Scientist: The target is the Amphi-Trp domain-containing protein from Nibricoccus aquaticus: MASNRTLLAALSEQLEPKGTFVLGGESIILLGQKKLKVGERYPITFEGAVYELEITAIETTRFSVRYKNEEITRPIVITKSGK

The starting binder is a nanobody, numbered sequentially along its chain: QVQLVESGGGSVQAGGSLRLSCAASGTFSRIVNFGWFRQAPGKEREGVAALFIGPGLTYYADSVKGRFTVSLDNAKNTVYLQMNSLKPEDTALYYCAAQVVLDTDEERGPLTDYWGQGTQVTVSA

The two are predicted to dock like this:
């Protein structure tokens, strides 16, 4: 069984960040087709199970997610062709 | 490498309308999103509206929702902010911002932020 940190790393790689925007004190990230604020959760299916990742930080070029007591920060890397 | 130029600011009485424009030019693979920000004297800069170009999704701060509309002319790389029912509280320097994927050899690249110099909007009571 993978540790929660190893699992979180794998789950976070499945995320498809499309961009961010900061509105006053609120930050928004677009993951796939879903917009999320800090504190909101994103469901992700991995190997037949559904996990929920909490958004803990959103910055212009990176974002952070949490699963259980583990947290990871990911860069926002976008394909040049779009989508 | 990327320049953003705002225009369309000015003075208007409360209840009036203005349309801001922001034209993007320069060297880039594509623009991912546009945002409008504003800063009133003595206040921190705040985000007002955003447009995520791929999915076509828009966002608005609560204070402007229903009154402001962001739109895009993709052929001109120009984003607009239509501001209706203006209030004195909307008085601020308005900035355009964009997140851009720069032209590189890699298929995927990091987002890079660009900002305009701002255009003044003044709303009198």
């Amino acid at each position: 069984m993978a540790s929660n940190r190893t699992l979180l790393a794998a789950l976070s790689e499945q995320l498809e960040p499309k961009g961010t925007f900061v509105l006053g004190g609120e930050s928004i990230i677009l993951l796939g087709q879903k917009k999320l604020k800090v504190g909101e959760r994103y469901p992700i299916t991995f190997e037949g199970a559904v996990y929920e990742l909490e958004i803990t930080a959103i910055e212009t070029t990176r974002f952070s997610v949490r699963y259980k007591n583990e947290e990871i920060t990911r860069p926002i890397v976008i394909t040049k062709s779009g989508k | 490498q990327v320049q953003l130029v705002e225009s369309g600011g000015g003075s208007v009485q409360a209840g009036g309308s203005l349309r801001l424009s922001c034209a993007a030019s320069g060297t880039f693979s594509r623009i991912v999103n546009f945002g409008w920000f504003r800063q009133a004297p003595g206040k921190e800069r705040e985000g007002v509206a955003a447009l995520f170009i791929g999915p076509g999704l828009t966002y608005y701060a609560d204070s402007v929702k229903g009154r402001f509309t962001v739109s895009l002319d993709n052929a001109k790389n120009t984003v607009y902010l239509q501001m209706n029912s203006l209030k004195p509280e909307d008085t601020a320097l308005y900035y355009c911002a964009a997140q851009v994927v720069l032209d590189t050899d890699e298929e995927r690249g990091p987002l890079t932020d660009y900002w305009g110099q701002g255009t003044q909007v003044t709303v009198s009571a």

Where does it sit?

Colleague: Across the target's strand from Lys18 to Leu23, with CDR2 reaching Leu30 and Lys35, and CDR3 following the target loop from Ile76 to Lys80. All structures and binding effects here are computed predictions, not measurements. Each mutant is compared with the template, the best design so far.

Scientist: Is the effect of leucine in place of the binder's Phe52 positive, negative or null?

Colleague: Negative for predicted affinity. This CDR2 ring rests on the target's Gly19, Thr20, Phe21 and Leu30, and the mutant cannot be placed confidently. Leucine may be too small to cover that patch.

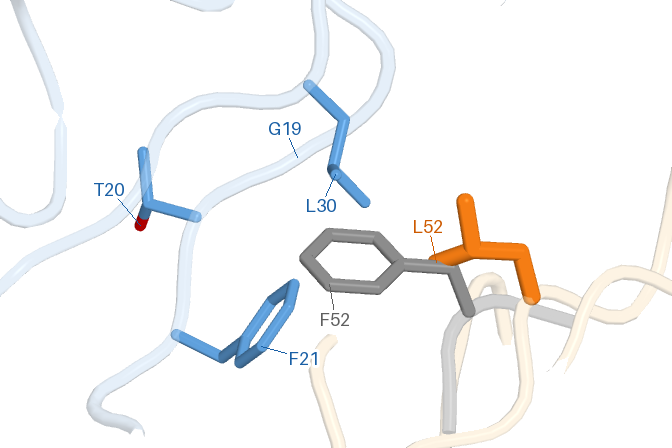
Leucine in place of Phe52 near Gly19, Thr20, Phe21 and Leu30, with the old side chain gray, the new orange and target residues blue. Throughout, dashed lines are the polar contacts of just the one model drawn; the text follows the consensus of the predictions, so the two can differ.

Scientist: Describe the change with aspartate in place of Glu107 and arginine in place of Asp113, both in CDR3.

Colleague: Predicted affinity rises, making this the template. Position 107 keeps its backbone hydrogen bond to the target's Lys80, while 113 trades the target's Thr60 for a hydrogen bond to the Thr20 backbone. Arginine's reach may help, but the substitutions come together.

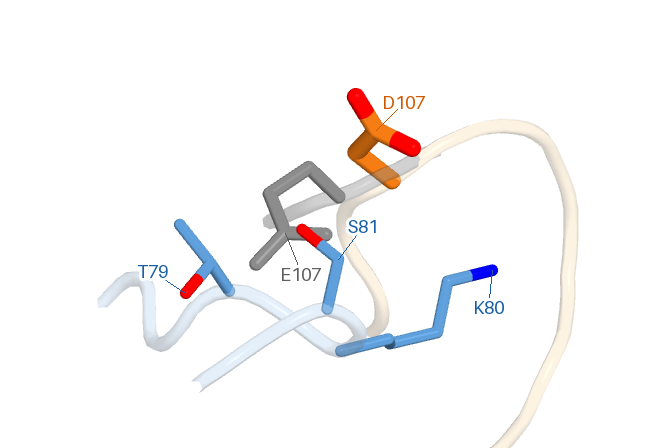
Aspartate in place of Glu107, near the target's Thr79, Lys80 and Ser81.

Scientist: With leucine in place of both Asn33 and Phe52, does the nanobody bind less or more avidly?

Colleague: Less avidly, in the prediction, with no reliable pose. Leucine's side chain cannot supply the hydrogen bond from CDR1's Asn33 to the target's Thr20 backbone, and the ring at 52 goes too. Either could matter.

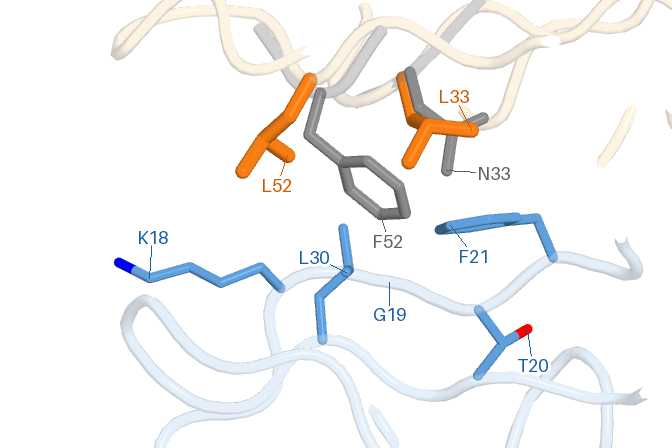
Leucines in place of Asn33 and Phe52, near the target's Lys18 to Phe21 and Leu30.

Scientist: Should valine in place of Ala50 with phenylalanine in place of Pro55 be avoided?

Colleague: No, predicted binding improves greatly, and both CDR2 substitutions enter the template. Valine keeps alanine's contact with the target's Phe21. Proline only grazes the target's Leu30, whereas phenylalanine lies against its Gln33. Both add nonpolar surface, a plausible benefit that I cannot apportion.

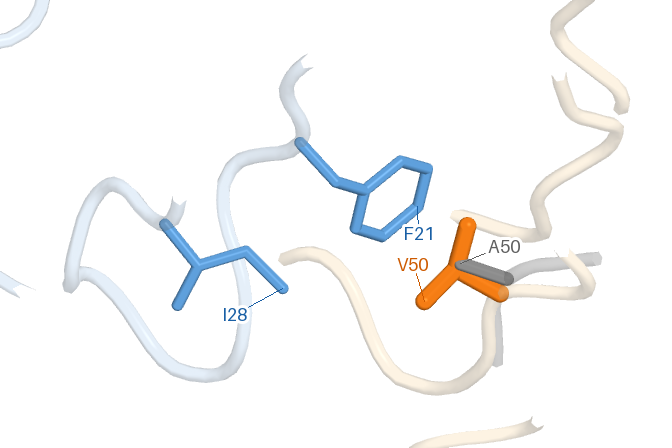
Valine in place of Ala50, near the target's Phe21 and Ile28.

Scientist: Which way does affinity move with phenylalanine in place of Gly109 in CDR3?

Colleague: Sharply downward, as modelled. The backbone hydrogen bond to the target's Ile78 survives and the ring adds contact with its Lys80, so contacts don't explain it. Perhaps the loop needs glycine's flexibility.

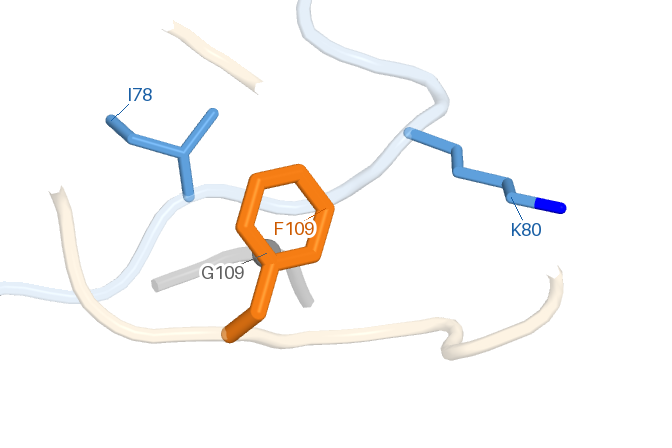
Phenylalanine in place of Gly109, near the target's Ile78 and Lys80.

Scientist: What is the effect of phenylalanine in place of Val101 in CDR3?

Colleague: Negative, by prediction. Valine sits against the target's Ile78, and phenylalanine reaches Lys80 as well. The extra contact leaves the decline unexplained, though a compact side chain may fit better.

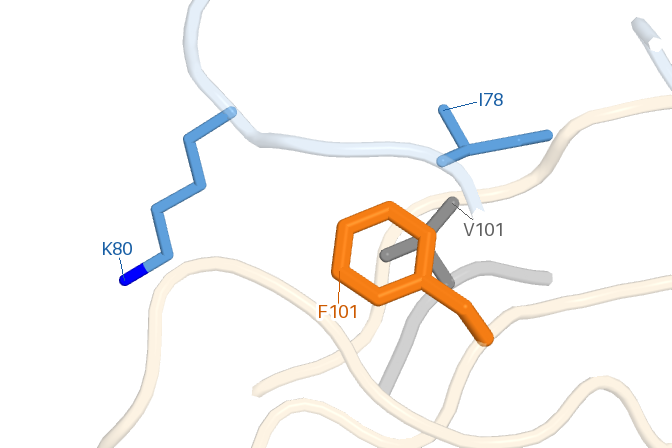
Phenylalanine in place of Val101, near the target's Ile78 and Lys80.

Scientist: Describe the change with serine in place of the binder's Arg113.

Colleague: Predicted affinity falls steeply. Serine merely brushes the target's Thr60 and loses the bond to the Thr20 backbone, as do the binder's Asn33 and Gln99. Arginine seems to steady a shared network.

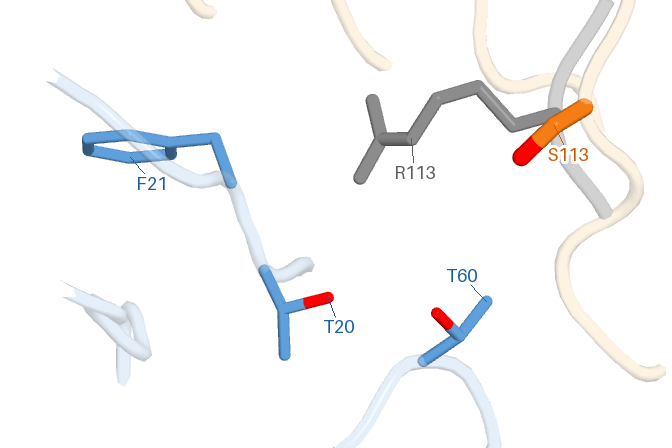
Serine in place of Arg113, near the target's Thr20, Phe21 and Thr60.

Scientist: Does the mutant with tyrosine in place of Phe52 bind less or more avidly?

Colleague: Far less avidly, the model suggests. Phenylalanine now contacts the target's Gly19, Ile28 and Leu30, while tyrosine yields no dependable pose. This nonpolar patch may have no room or partner for a hydroxyl.

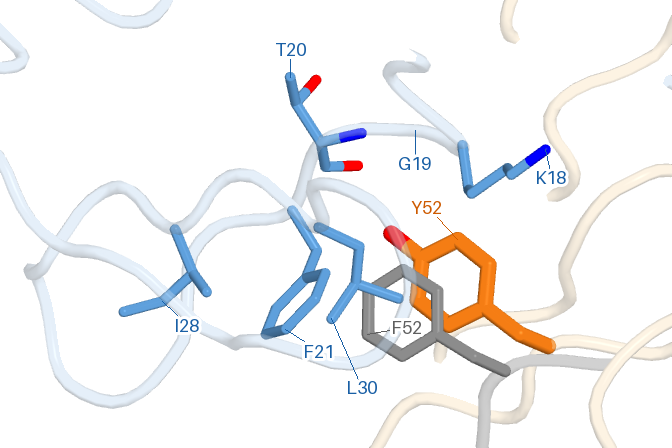
Tyrosine in place of Phe52, near the target's Gly19, Ile28 and Leu30.

Scientist: Should glutamine in place of Val32 with glutamate in place of Tyr59 be avoided?

Colleague: Yes, predicted binding drops heavily. In CDR1, valine skims the target's Lys18 and Ile78; glutamine contacts both and hydrogen-bonds to the Lys18 backbone. In CDR2, glutamate adds a salt bridge to tyrosine's partner, the target's Lys35. But the binder's Asn33 loses its Thr20 bond, and the new polar contacts may not repay the cost of shedding water.

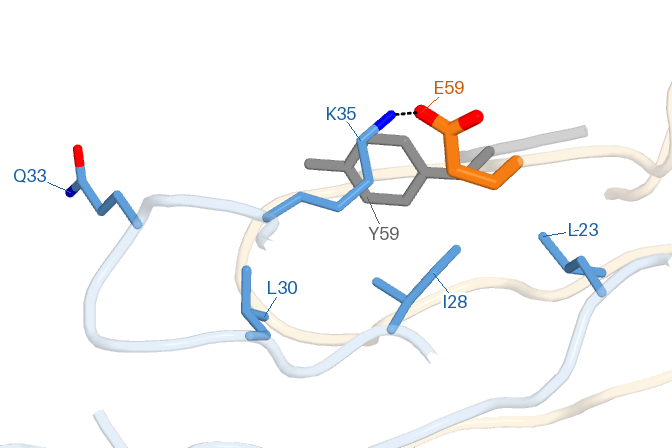
Glutamate in place of Tyr59, near the target's Leu23, Ile28 and Lys35.

Scientist: Which way does affinity move with leucine in place of the binder's Gly35 and phenylalanine in place of its Leu57?

Colleague: Far downward in the prediction, with no trustworthy pose. Gly35 lightly touches the target's Phe21, and Leu57 in CDR2 rests on the target's Leu30 and Gln33. Either larger side chain could crowd the interface.

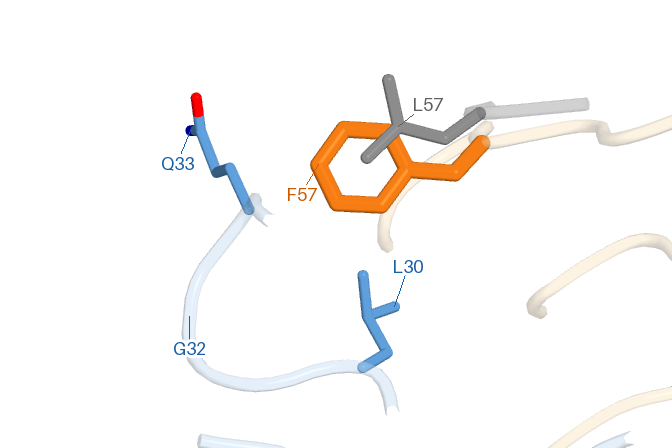
Phenylalanine in place of Leu57, near the target's Leu30, Gly32 and Gln33.

Scientist: What is the effect of lysine in place of Arg108 in CDR3?

Colleague: Essentially null, as computed, so the template stands. Both long, positive side chains lie along the target's Val77 and Thr79, and lysine also meets Ile78.

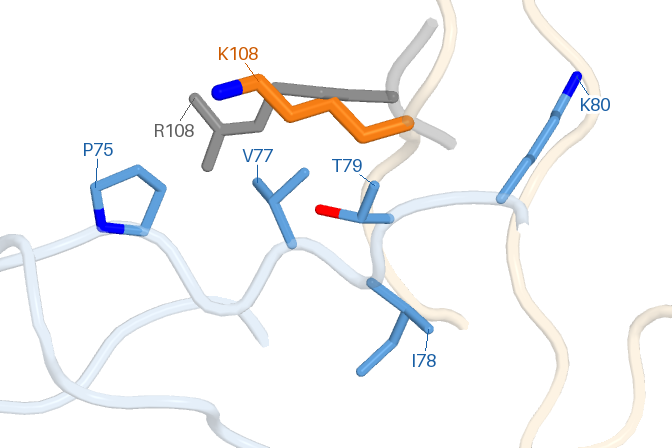
Lysine in place of Arg108, near the target's Val77, Ile78 and Thr79.

Scientist: Describe the change with lysine in place of the binder's Gly35.

Colleague: Predicted affinity plunges, and the pose becomes uncertain. The space beside the target's Phe21 probably cannot take a large side chain, which would also fit the leucine mutant.

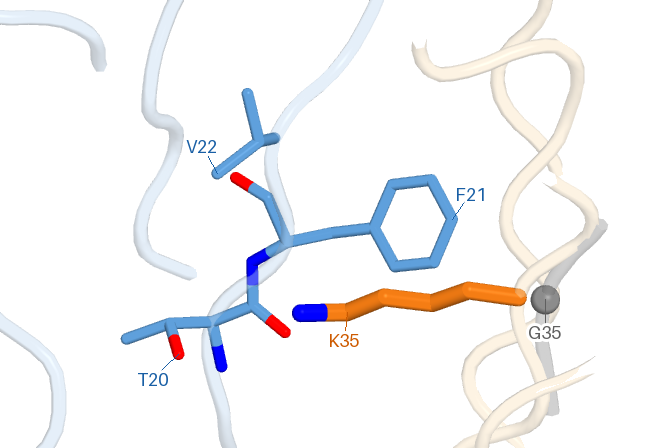
Lysine in place of Gly35, laid onto the earlier design's pose near the target's Thr20, Phe21 and Val22.

Scientist: Does the mutant with lysine in place of Arg113 bind less or more avidly?

Colleague: It is predicted to bind far less avidly. Lysine loses the bond to the target's Thr20 backbone and finds no stable partner. Charge alone seems insufficient; arginine's longer reach and guanidinium group probably matter.

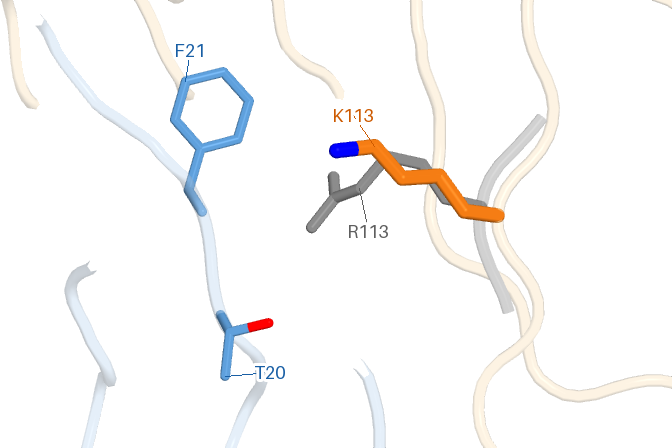
Lysine in place of Arg113, near the target's Thr20 and Phe21.

Scientist: Should glutamate in place of Asp107 with glutamine in place of Arg108 be avoided?

Colleague: Not necessarily; the pair is about neutral in the prediction, and the template stays. Position 107 still bonds backbone to backbone with the target's Lys80, and 108 still lies on Val77 and Thr79. This suggests that Arg113 drives the earlier gain alongside Asp107.

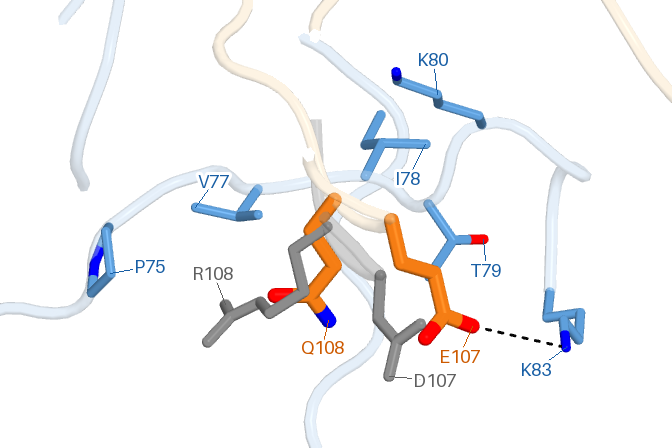
Glutamate in place of Asp107 and glutamine in place of Arg108, near the target's Val77, Thr79 and Lys80.

Scientist: Which way does affinity move with leucine in place of Phe52 on the current template?

Colleague: Steeply downward, as computed. The ring's contacts with the target's Gly19, Ile28 and Leu30 give way to an uncertain pose. Val50 and Phe55 apparently cannot compensate.

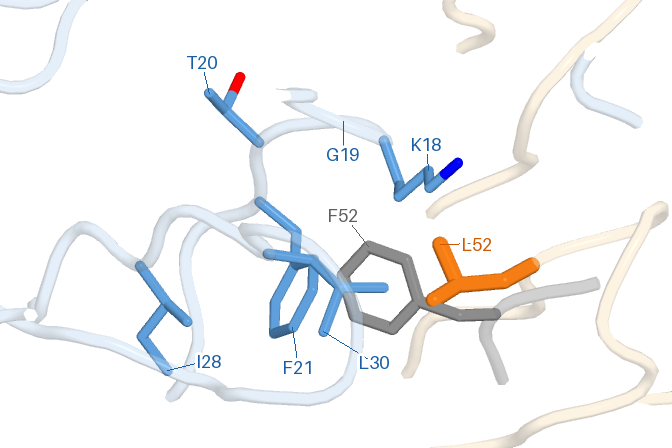
Leucine in place of Phe52, near the target's Gly19, Ile28 and Leu30.

Scientist: What is the effect of lysine in place of the binder's Asn33 with isoleucine in place of Phe52?

Colleague: Strongly negative in the model, with no credible pose. Both the asparagine bonded to the target's Thr20 and the ring against its Leu30 are gone, so I cannot single out either.

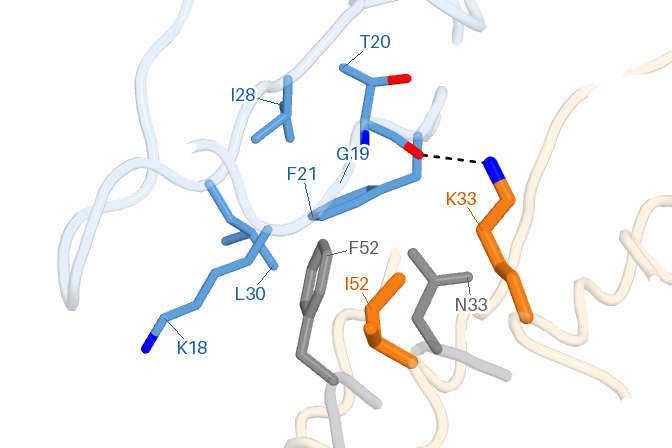
Lysine in place of Asn33 and isoleucine in place of Phe52, near the target's Gly19, Thr20, Ile28 and Leu30.

Scientist: Describe the change with lysine in place of Pro110 in CDR3.

Colleague: Predicted affinity rises, and this becomes the template. Proline grazes the target's Val77, and lysine only brushes Ile76 and Val77. The binder's Thr104 and Asp107 even lose their bonds to the target's Lys80, so contacts don't explain the gain. Removing proline may let the loop relax.

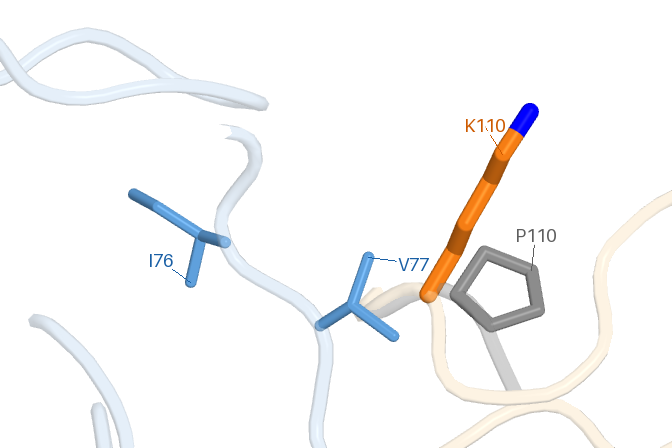
Lysine in place of Pro110, near the target's Ile76 and Val77.

Scientist: Which design is best overall?

Colleague: That one, carrying Val50, Phe55, Asp107, Lys110 and Arg113. It has a confidently modelled interface and is predicted to bind far better than the start: QVQLVESGGGSVQAGGSLRLSCAASGTFSRIVNFGWFRQAPGKEREGVAVLFIGFGLTYYADSVKGRFTVSLDNAKNTVYLQMNSLKPEDTALYYCAAQVVLDTDEDRGKLTRYWGQGTQVTVSA

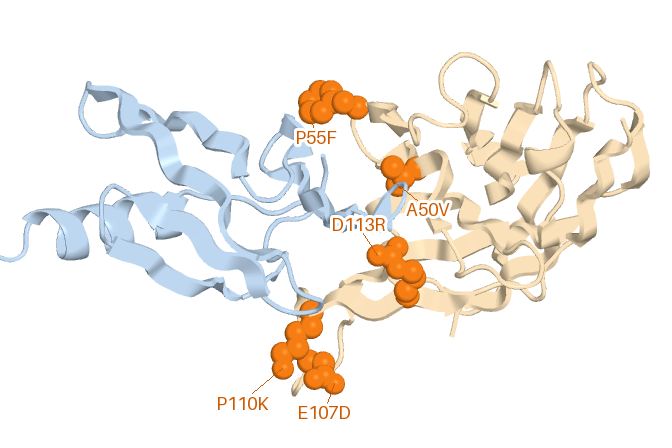
The final complex, with the target pale blue, the binder pale orange and side chains that differ from the start as orange spheres.

Scientist: What does this target want from a binder?

Colleague: The predictions favor hydrogen bonds to the target's Thr20 backbone, made by the binder's Asn33, Gln99 and Arg113; neither serine nor lysine stands in for that arginine. They also favor nonpolar cover over the target's Phe21, Ile28, Leu30 and Gln33, from phenylalanine at 52, Leu57 and the Val50 and Phe55 pair. Against the target's Ile78, they prefer compact Val101 and Gly109. Binder positions 107 and 108 tolerate the polar alternatives tried, and 110 prefers lysine to proline. They disfavor bulk at binder positions 35, 101 and 109, leucine or tyrosine at 52, and the Gln32 and Glu59 pair, despite its added contacts.